# Mutating a minibinder against flagellar protein FliT

The target is flagellar protein FliT from Burkholderiaceae.

Target sequence: MNSPLELFSYYEAIAAVTARMLNAARSDDWNQLFKLQTEYERLIDEIRPIDARVVLDEPGRQTKHDLIRRILDNDAGIRELASPRIARLSALIASDRQTRALHDMYGMKPIRN

Starting binder sequence: SLIEELRERIREQEAEHRELERRYRRRREAIEDGGDGDEDEREEDEEYLEELEQLIQISAEYLRELRLELKILEFSEEPPRRGRR

A model of the two together, with the target as the first chain:
Amino acid sequence: MNSPLELFSYYEAIAAVTARMLNAARSDDWNQLFKLQTEYERLIDEIRPIDARVVLDEPGRQTKHDLIRRILDNDAGIRELASPRIARLSALIASDRQTRALHDMYGMKPIRN
Amino acid sequence: SLIEELRERIREQEAEHRELERRYRRRREAIEDGGDGDEDEREEDEEYLEELEQLIQISAEYLRELRLELKILEFSEEPPRRGRR
């Protein structure tokens, strides 16, 4: 049984999960975010066949796009928090290796001609 | 399009993720081939591997987020209709 109301209820559930994921990221609770990603993926798998079957009129299409925008706004917030975390750790690791490489070069015997 | 931009971002992050995995493998192999280093070298190698493991996990979580976002974005794109499906 697939109706526009059922479709919208699934999009609302996804919006709620991504809002919880954003809150988890803000709280630096990345384990909770990972758990919520599993629920997010499950809901996507469930909505997919419903979305393919339900025909929407123009107001329904607008409602769907508004719900998707809320979800994408939450995803963007999560990306904004996750992306610097990756970049910072990558840069720290790269800087550490550069320092280590210089130490190894000068800590060993100088190269002789 | 937004979909194409996100796909490109995913490909870029996948390449970065593979490079992190290669760095981990190469350092692990170098430690195994080098045998006994002094205590400072071993401690530094272990710290590096732990940092790489953490970064690899973070990269995997970020990739999962991007892929989920792509799936949602695809629902907003409507290809030309060809009949009921």
């Amino acid at each position: 049984m697939n109706s526009p109301l059922e479709l919208f209820s699934y999009y609302e559930a996804i919006a709620a999960v991504t809002a919880r994921m954003l809150n988890a990221a803000r709280s630096d609770d990345w384990n909770q975010l990972f758990k919520l990603q599993t629920e997010y993926e499950r809901l996507i798998d469930e909505i997919r066949p419903i979305d393919a079957r339900v025909v929407l009129d123009e107001p329904g299409r607008q409602t769907k796009h508004d719900l998707i925008r809320r979800i994408l706004d939450n995803d963007a917030g999560i990306r904004e928090l996750a992306s610097p975390r990756i970049a910072r750790l990558s840069a720290l690791i790269a800087s550490d290796r550069q320092t280590r490489a210089l130490h190894d070069m000068y800590g060993m015997k100088p190269i002789r001609n | 399009s937004l979909i194409e931009e996100l796909r490109e971002r995913i490909r870029e992050q996948e390449a970065e993720h593979r490079e992190l995995e290669r760095r981990y493998r190469r350092r692990r192999e170098a430690i195994e081939d080098g045998g006994d280093g002094d205590e400072d070298e071993r401690e530094e190698d272990e710290e590096y591997l732990e940092e790489l493991e953490q970064l690899i996990q973070i990269s995997a979580e970020y990739l999962r987020e991007l892929r989920l976002e792509l799936k949602i974005l695809e629902f907003s794109e409507e290809p030309p209709r060809r009949g009921r499906r």

None of these binders has been made or assayed; all structures and binding effects are computed predictions.

## Step 1: Asparagine in place of Gln13, phenylalanine in place of Leu68

It would seem that asparagine in place of Gln13, with phenylalanine in place of Leu68, leaves predicted affinity far below that of the starting design, the current lead. Gln13, on the binder's first helix, only grazes target Ile86, while Leu68, on the second, nestles among target Gln37, Tyr40, Glu41 and Ile44. The variant cannot be placed reliably. A rigid ring may crowd the leucine's site, but neither mutation is tested alone.

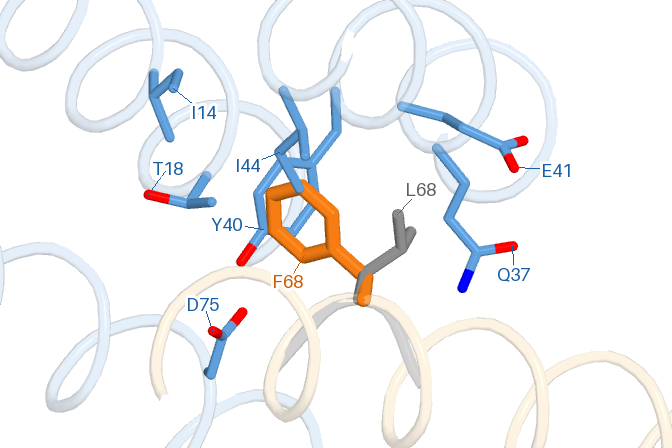
Phenylalanine (orange) in place of binder Leu68 (gray), overlaid on the earlier pose near target Gln37, Tyr40, Glu41 and Ile44 (blue). Here and below, any dashes link polar atoms that lie close in one sampled model; the text counts only contacts that most of the models share.

## Step 2: Leucine in place of Lys71

If the binder is given leucine in place of Lys71, it is predicted to bind much worse. This second-helix lysine forms a salt bridge with target Glu41 and rests against Ile44. With leucine, no dependable binding mode emerges. Leucine offers hydrocarbon but no charge, so losing the salt bridge is a plausible cause. Lys71 stays.

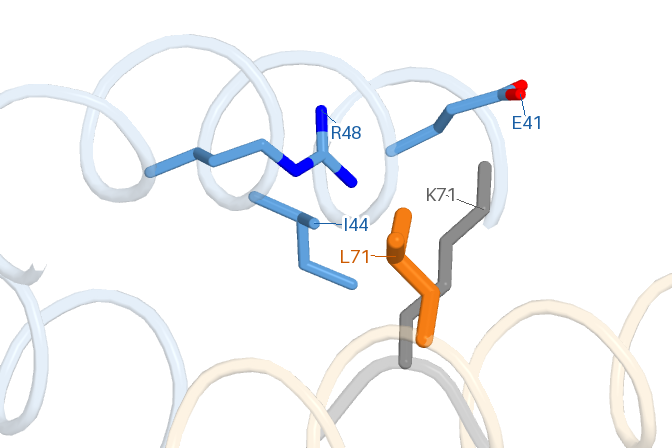
Leucine in place of binder Lys71, overlaid on the earlier pose beside target Glu41, Ile44 and Arg48.

## Step 3: Aspartate in place of Leu55

The variant with aspartate in place of Leu55 is expected to be far less able to bind the target. Leu55, on the second helix, makes a hydrophobic contact with target Leu89, whereas the variant's placement is uncertain. Burying a carboxylate against leucine probably strips away its water without supplying a polar partner. The current lead stands.

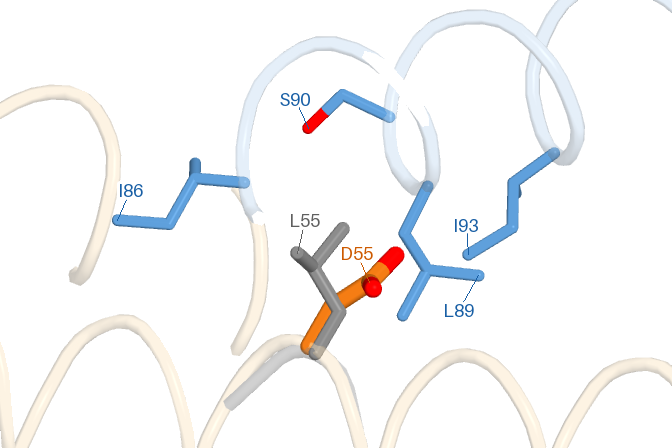
Aspartate in place of binder Leu55, overlaid on the earlier pose near target Ile86, Leu89 and Ile93.

## Step 4: Phenylalanine in place of Glu51, glutamate in place of Phe75

Phenylalanine in place of Glu51 and glutamate in place of Phe75 would seem to leave modelled affinity much lower. Both lie on the second helix. Glu51 has no lasting partner, but Phe75 touches target Tyr11, Ile44, Ile47, Arg48 and Asp51, and has a backbone hydrogen bond to Lys64. No convincing complex forms. Putting an acid near target Asp51 at the cost of the ring looks the likelier cause, though the effects are not separated. Both are dropped.

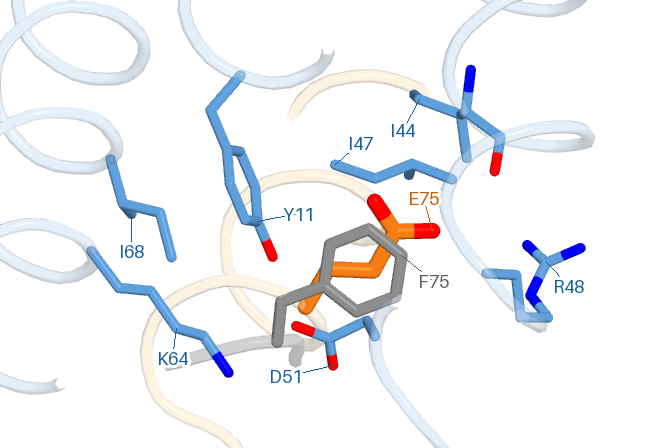
Glutamate in place of binder Phe75, overlaid on the earlier pose among target Tyr11, Ile44, Ile47, Arg48 and Asp51.

## Step 5: Arginine in place of Ile58, tyrosine in place of Arg64

Given arginine in place of Ile58 and tyrosine in place of Arg64, the binder is predicted to bind far worse. Midway along the second helix, Ile58 leans on target Arg85. Binder Arg64 lies along target Phe34 and Gln37, hydrogen-bonds to Thr38 and pairs with Glu41. The variant has no trustworthy placement. Repulsion from target Arg85 and loss of the salt bridge could each contribute. Neither mutation is kept.

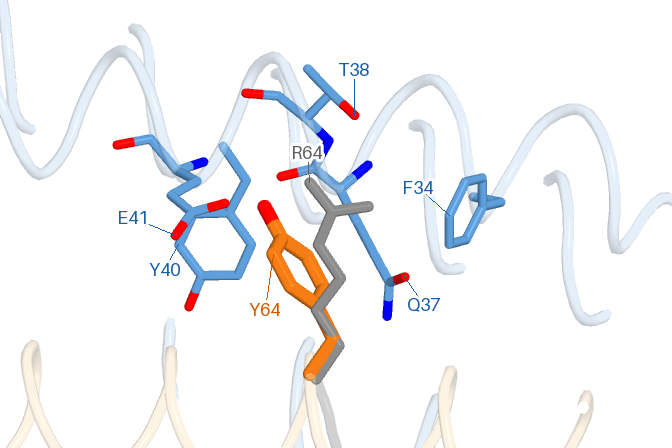
Tyrosine in place of binder Arg64, overlaid on the earlier pose near target Phe34, Gln37, Thr38 and Glu41.

## Step 6: Phenylalanine in place of Gln54, alanine in place of Glu61

The variant with phenylalanine in place of Gln54 and alanine in place of Glu61 is expected to be better able to bind. On the second helix, Gln54 has no regular partner, whereas Phe54 reaches target Trp30. Ala61 retains the backbone hydrogen bond to target Gln37 but gives up the Phe34 contact and the Arg85 salt bridge. Binder Glu16 and Gln57 gain hydrogen bonds to target Ser90 and Asn31, respectively. The aromatic contact may outweigh the lost salt bridge, but credit belongs to the pair, which enters the current lead.

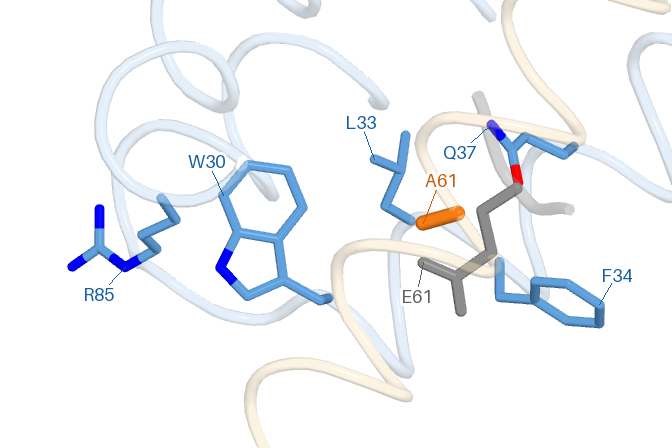
Alanine in place of binder Glu61, with target Trp30, Phe34, Gln37 and Arg85.

## Step 7: Proline in place of Leu68, tryptophan in place of Phe75

It would seem that proline in place of Leu68 and tryptophan in place of Phe75 leave computed affinity far lower. Of the leucine's target partners, Gln37, Tyr40 and Glu41, proline keeps only Tyr40. Trp75 hydrogen-bonds to target Tyr11 and trades contact with Asp51 for Ile44 as the binder shifts. Proline lacks a backbone hydrogen-bond donor and may distort the helix, although the larger ring could also matter. Both are discarded.

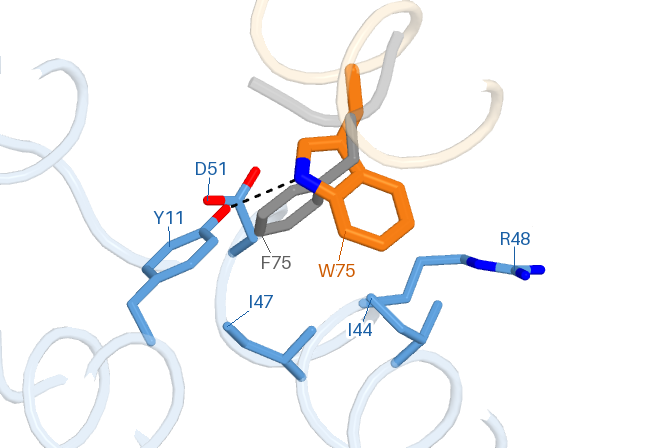
Tryptophan in place of binder Phe75 near target Tyr11, Ile44, Ile47 and Arg48, with the old binder overlaid on the new pose.

## Step 8: Arginine in place of Phe75

If the binder receives arginine in place of Phe75, it is expected to bind much worse. The ring sits against target Ile47, Arg48 and Asp51, while the arginine variant finds no reliable position. Arginine could in principle pair with that aspartate, but a positive charge probably suits the neighbouring isoleucine and arginine poorly. Phe75 stays.

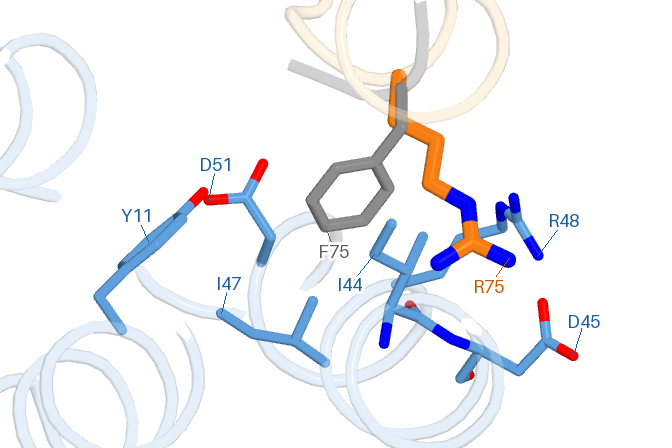
Arginine in place of binder Phe75, overlaid on the earlier pose near target Ile47, Arg48 and Asp51.

## Step 9: Tryptophan in place of Glu44

Tryptophan in place of Glu44 is predicted to leave this binder better able to bind the target. Early in the second helix, Glu44 touches only target Arg112, while Trp44 also reaches Arg100 and Pro110. A broad indole ring suits proline rings and the flat charged ends of arginines, which may explain the gain. Trp44 joins the current lead.

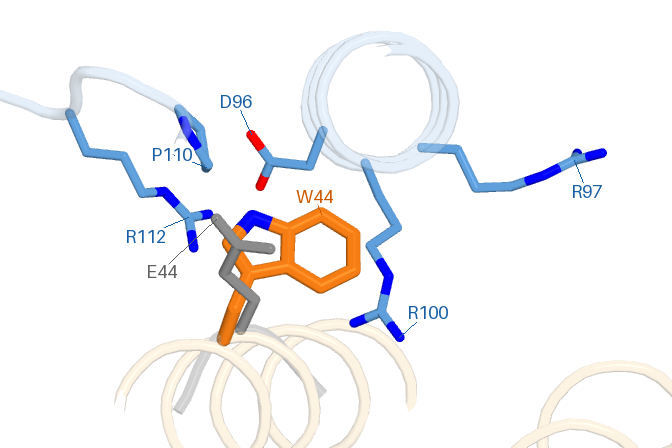
Tryptophan in place of binder Glu44 near target Arg100, Pro110 and Arg112, with the old binder overlaid on the new pose.

## Step 10: Isoleucine in place of Leu20, leucine in place of Ile72

It would seem that isoleucine in place of Leu20 and leucine in place of Ile72 leave predicted affinity higher. On the first helix, Ile20 meets target Leu89, where Leu20 makes no persistent contact. On the second, the new leucine keeps target Ile71 and adds Ile44. The binder repositions, so that its Tyr48 hydrogen-bonds to the backbone of target Leu92 and its Glu51 pairs with target Arg88. Both mutations alter only branching, which suggests a better fit of shape. They are carried forward together.

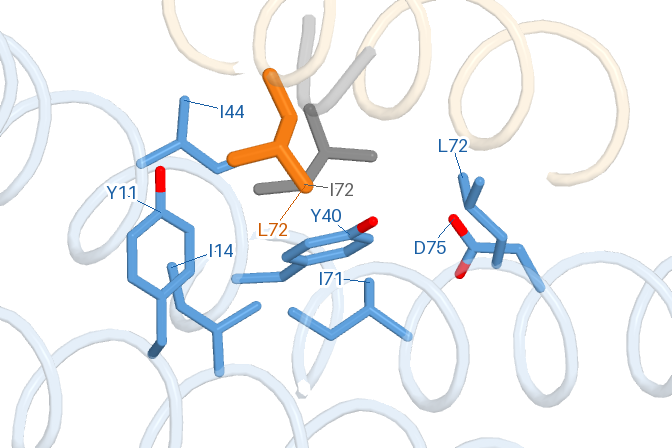
Leucine in place of binder Ile72, with target Tyr40, Ile44, Ile71 and Leu72.

## Step 11: Serine in place of Phe75, arginine in place of Glu78

With serine in place of Phe75 and arginine in place of Glu78, the binder is predicted to bind far worse. Ser75 hydrogen-bonds to target Asp51 but loses the ring's contacts with Ile44, Ile47 and Arg48. Binder position 78, in a loop, has no stable partner either way. The binder moves, and its Ile20 and Trp44 part from target Leu89 and Arg100. A hydrogen bond apparently cannot replace the lost packing. The current lead is retained.

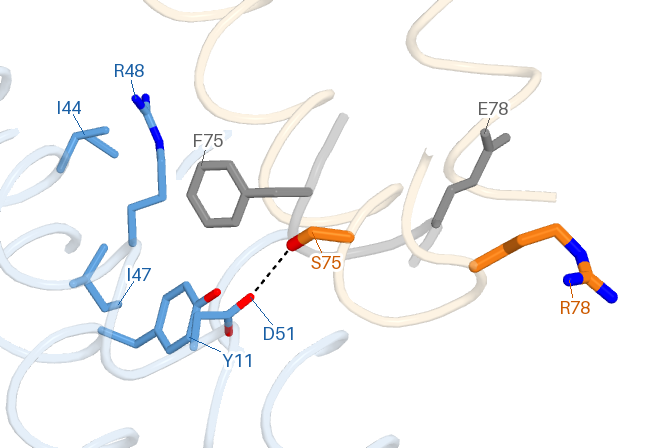
Serine in place of binder Phe75 and arginine in place of Glu78, with target Ile44, Ile47, Arg48 and Asp51.

## Step 12: Leucine in place of Ile58

The variant with leucine in place of Ile58 is expected to be less able to bind. Isoleucine fits among target Trp30, Phe34, Ala82 and Arg85; leucine loses Phe34 and Ala82 while gaining Ile86. Binder Phe75 also slips off target Ile44. Since size and hydrophobicity hardly change, the site seems to prefer isoleucine's branching. Ile58 stays.

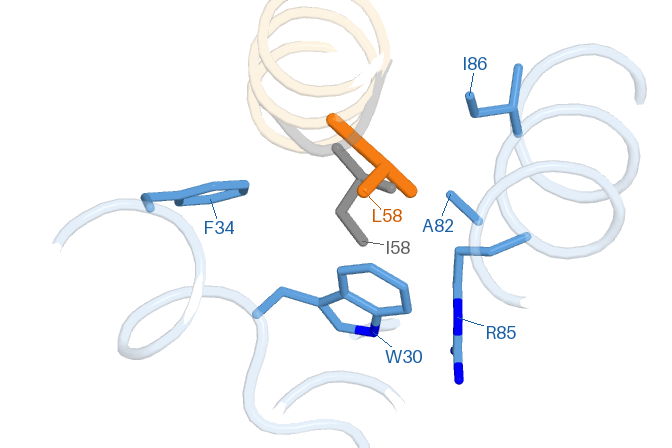
Leucine in place of binder Ile58, among target Trp30, Phe34, Ala82, Arg85 and Ile86.

## Step 13: Asparagine in place of Glu65, isoleucine in place of Leu68

Asparagine in place of Glu65 and isoleucine in place of Leu68 would seem to leave modelled affinity lower. Glu65, on the second helix, hydrogen-bonds to target Gln37 and touches Tyr40 and the like-charged Asp75; the shorter asparagine only skims them. Ile68 keeps the leucine's partners, but binder Arg64 loses its hydrogen bond to target Thr38, and binder Lys71 its salt bridge to target Glu41. These polar losses may outweigh any relief from repulsion. The pair is dropped.

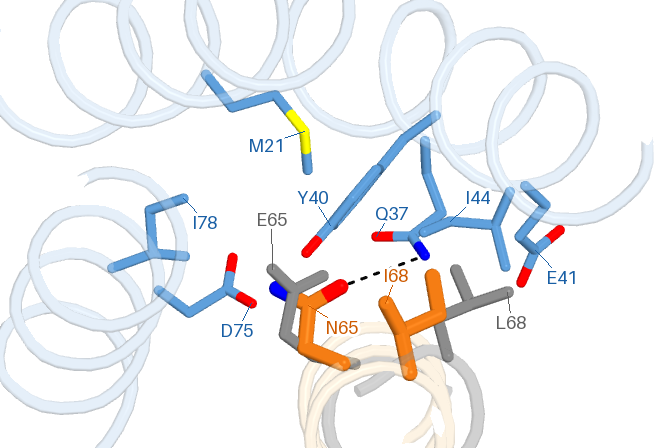
Asparagine in place of binder Glu65 and isoleucine in place of Leu68, with target Gln37, Tyr40, Glu41 and Asp75.

## Step 14: Leucine in place of Ile58, serine in place of Phe75

If given leucine in place of Ile58 and serine in place of Phe75, the binder is expected to bind much worse. In the altered pose, Leu58 keeps target Trp30 and Phe34 but loses Ala82 and Arg85. Ser75 again exchanges the ring's packing for a hydrogen bond to target Asp51. The drop exceeds that for Leu58 alone, implicating serine in the extra loss. Neither is adopted.

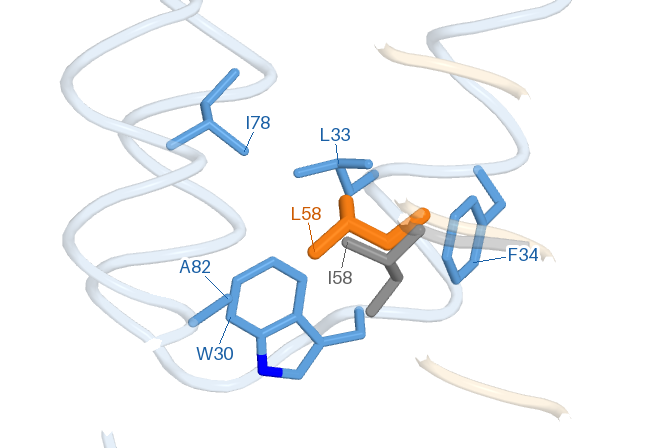
Leucine in place of binder Ile58 near target Trp30, Phe34 and Ala82, with the old binder overlaid on the new pose.

## Step 15: Glutamate in place of Gln57, tyrosine in place of Leu66

The variant with glutamate in place of Gln57 and tyrosine in place of Leu66 is predicted to be about as able to bind as the current lead. Before and after, these second-helix positions touch target Phe34 and Arg79, respectively. Both appear tolerant, although opposing effects could cancel. The current lead is unchanged.

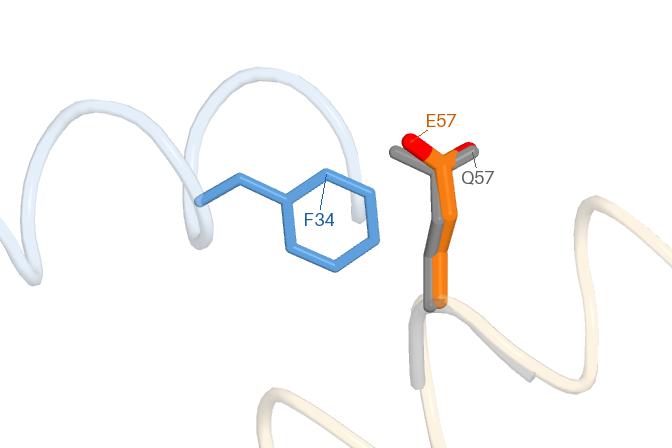
Glutamate in place of binder Gln57, beside target Phe34.

## Step 16: Isoleucine in place of Leu68, leucine in place of Lys71

It would seem that isoleucine in place of Leu68 and leucine in place of Lys71 leave computed affinity lower. Ile68 holds target Tyr40 and Ile44 but loses Glu41. Leu71 touches target Arg48, giving up the Ile44 contact and the salt bridges to Glu41 and Asp45. As in step 2, lost charge pairing is a likely cause, perhaps cushioned here by a broader interface. Both are set aside.

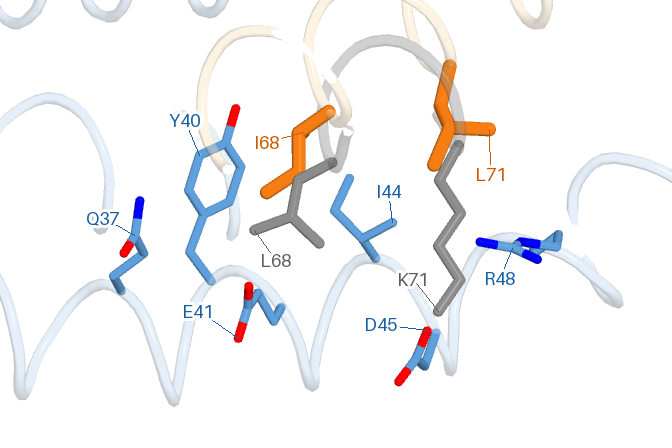
Isoleucine in place of binder Leu68 and leucine in place of Lys71, with target Tyr40, Glu41, Ile44, Asp45 and Arg48.

## The final design

The best design comes from step 10 and is predicted to bind far better than the start, with a confidently modelled interface. Its new residues are Ile20, Trp44, Phe54, Ala61 and Leu72.

Final binder sequence: SLIEELRERIREQEAEHREIERRYRRRREAIEDGGDGDEDEREWDEEYLEELEFLIQISAAYLRELRLELKLLEFSEEPPRRGRR

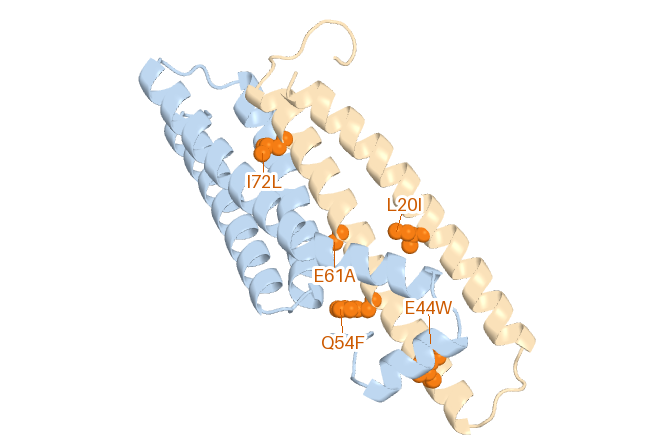
The final complex, with the target pale blue, the binder pale orange and side chains that differ from the start as orange spheres.

## What FliT wants from a binder

The predictions favor a long helix with a closely fitted hydrophobic face. Binder Leu55 covers target Leu89, binder Ile58 fits between target Trp30, Phe34 and Ala82, and binder Phe75 lies across target Ile44, Ile47 and Arg48. Tryptophan at binder position 44 helps on its own, reaching the region around target Arg100. Binder Phe54 with Ala61, and Ile20 with Leu72, are supported only as pairs.

They also favor polar partners along that face: binder Lys71 for target Glu41 and Asp45 and, on evidence from paired mutations, binder Arg64 for target Thr38 and Glu41, and binder Glu65 for target Gln37. Leucine remains the safest choice at binder position 68, against target Tyr40 and Ile44, though no replacement is tested alone.

On the binder, the predictions argue against charge at the hydrophobic positions 55 and 75, shrinking Phe75, removing the charge of Lys71 and, probably, proline within the helix. Even leucine in place of Ile58 costs predicted affinity, so shape deserves as much attention as hydrophobicity.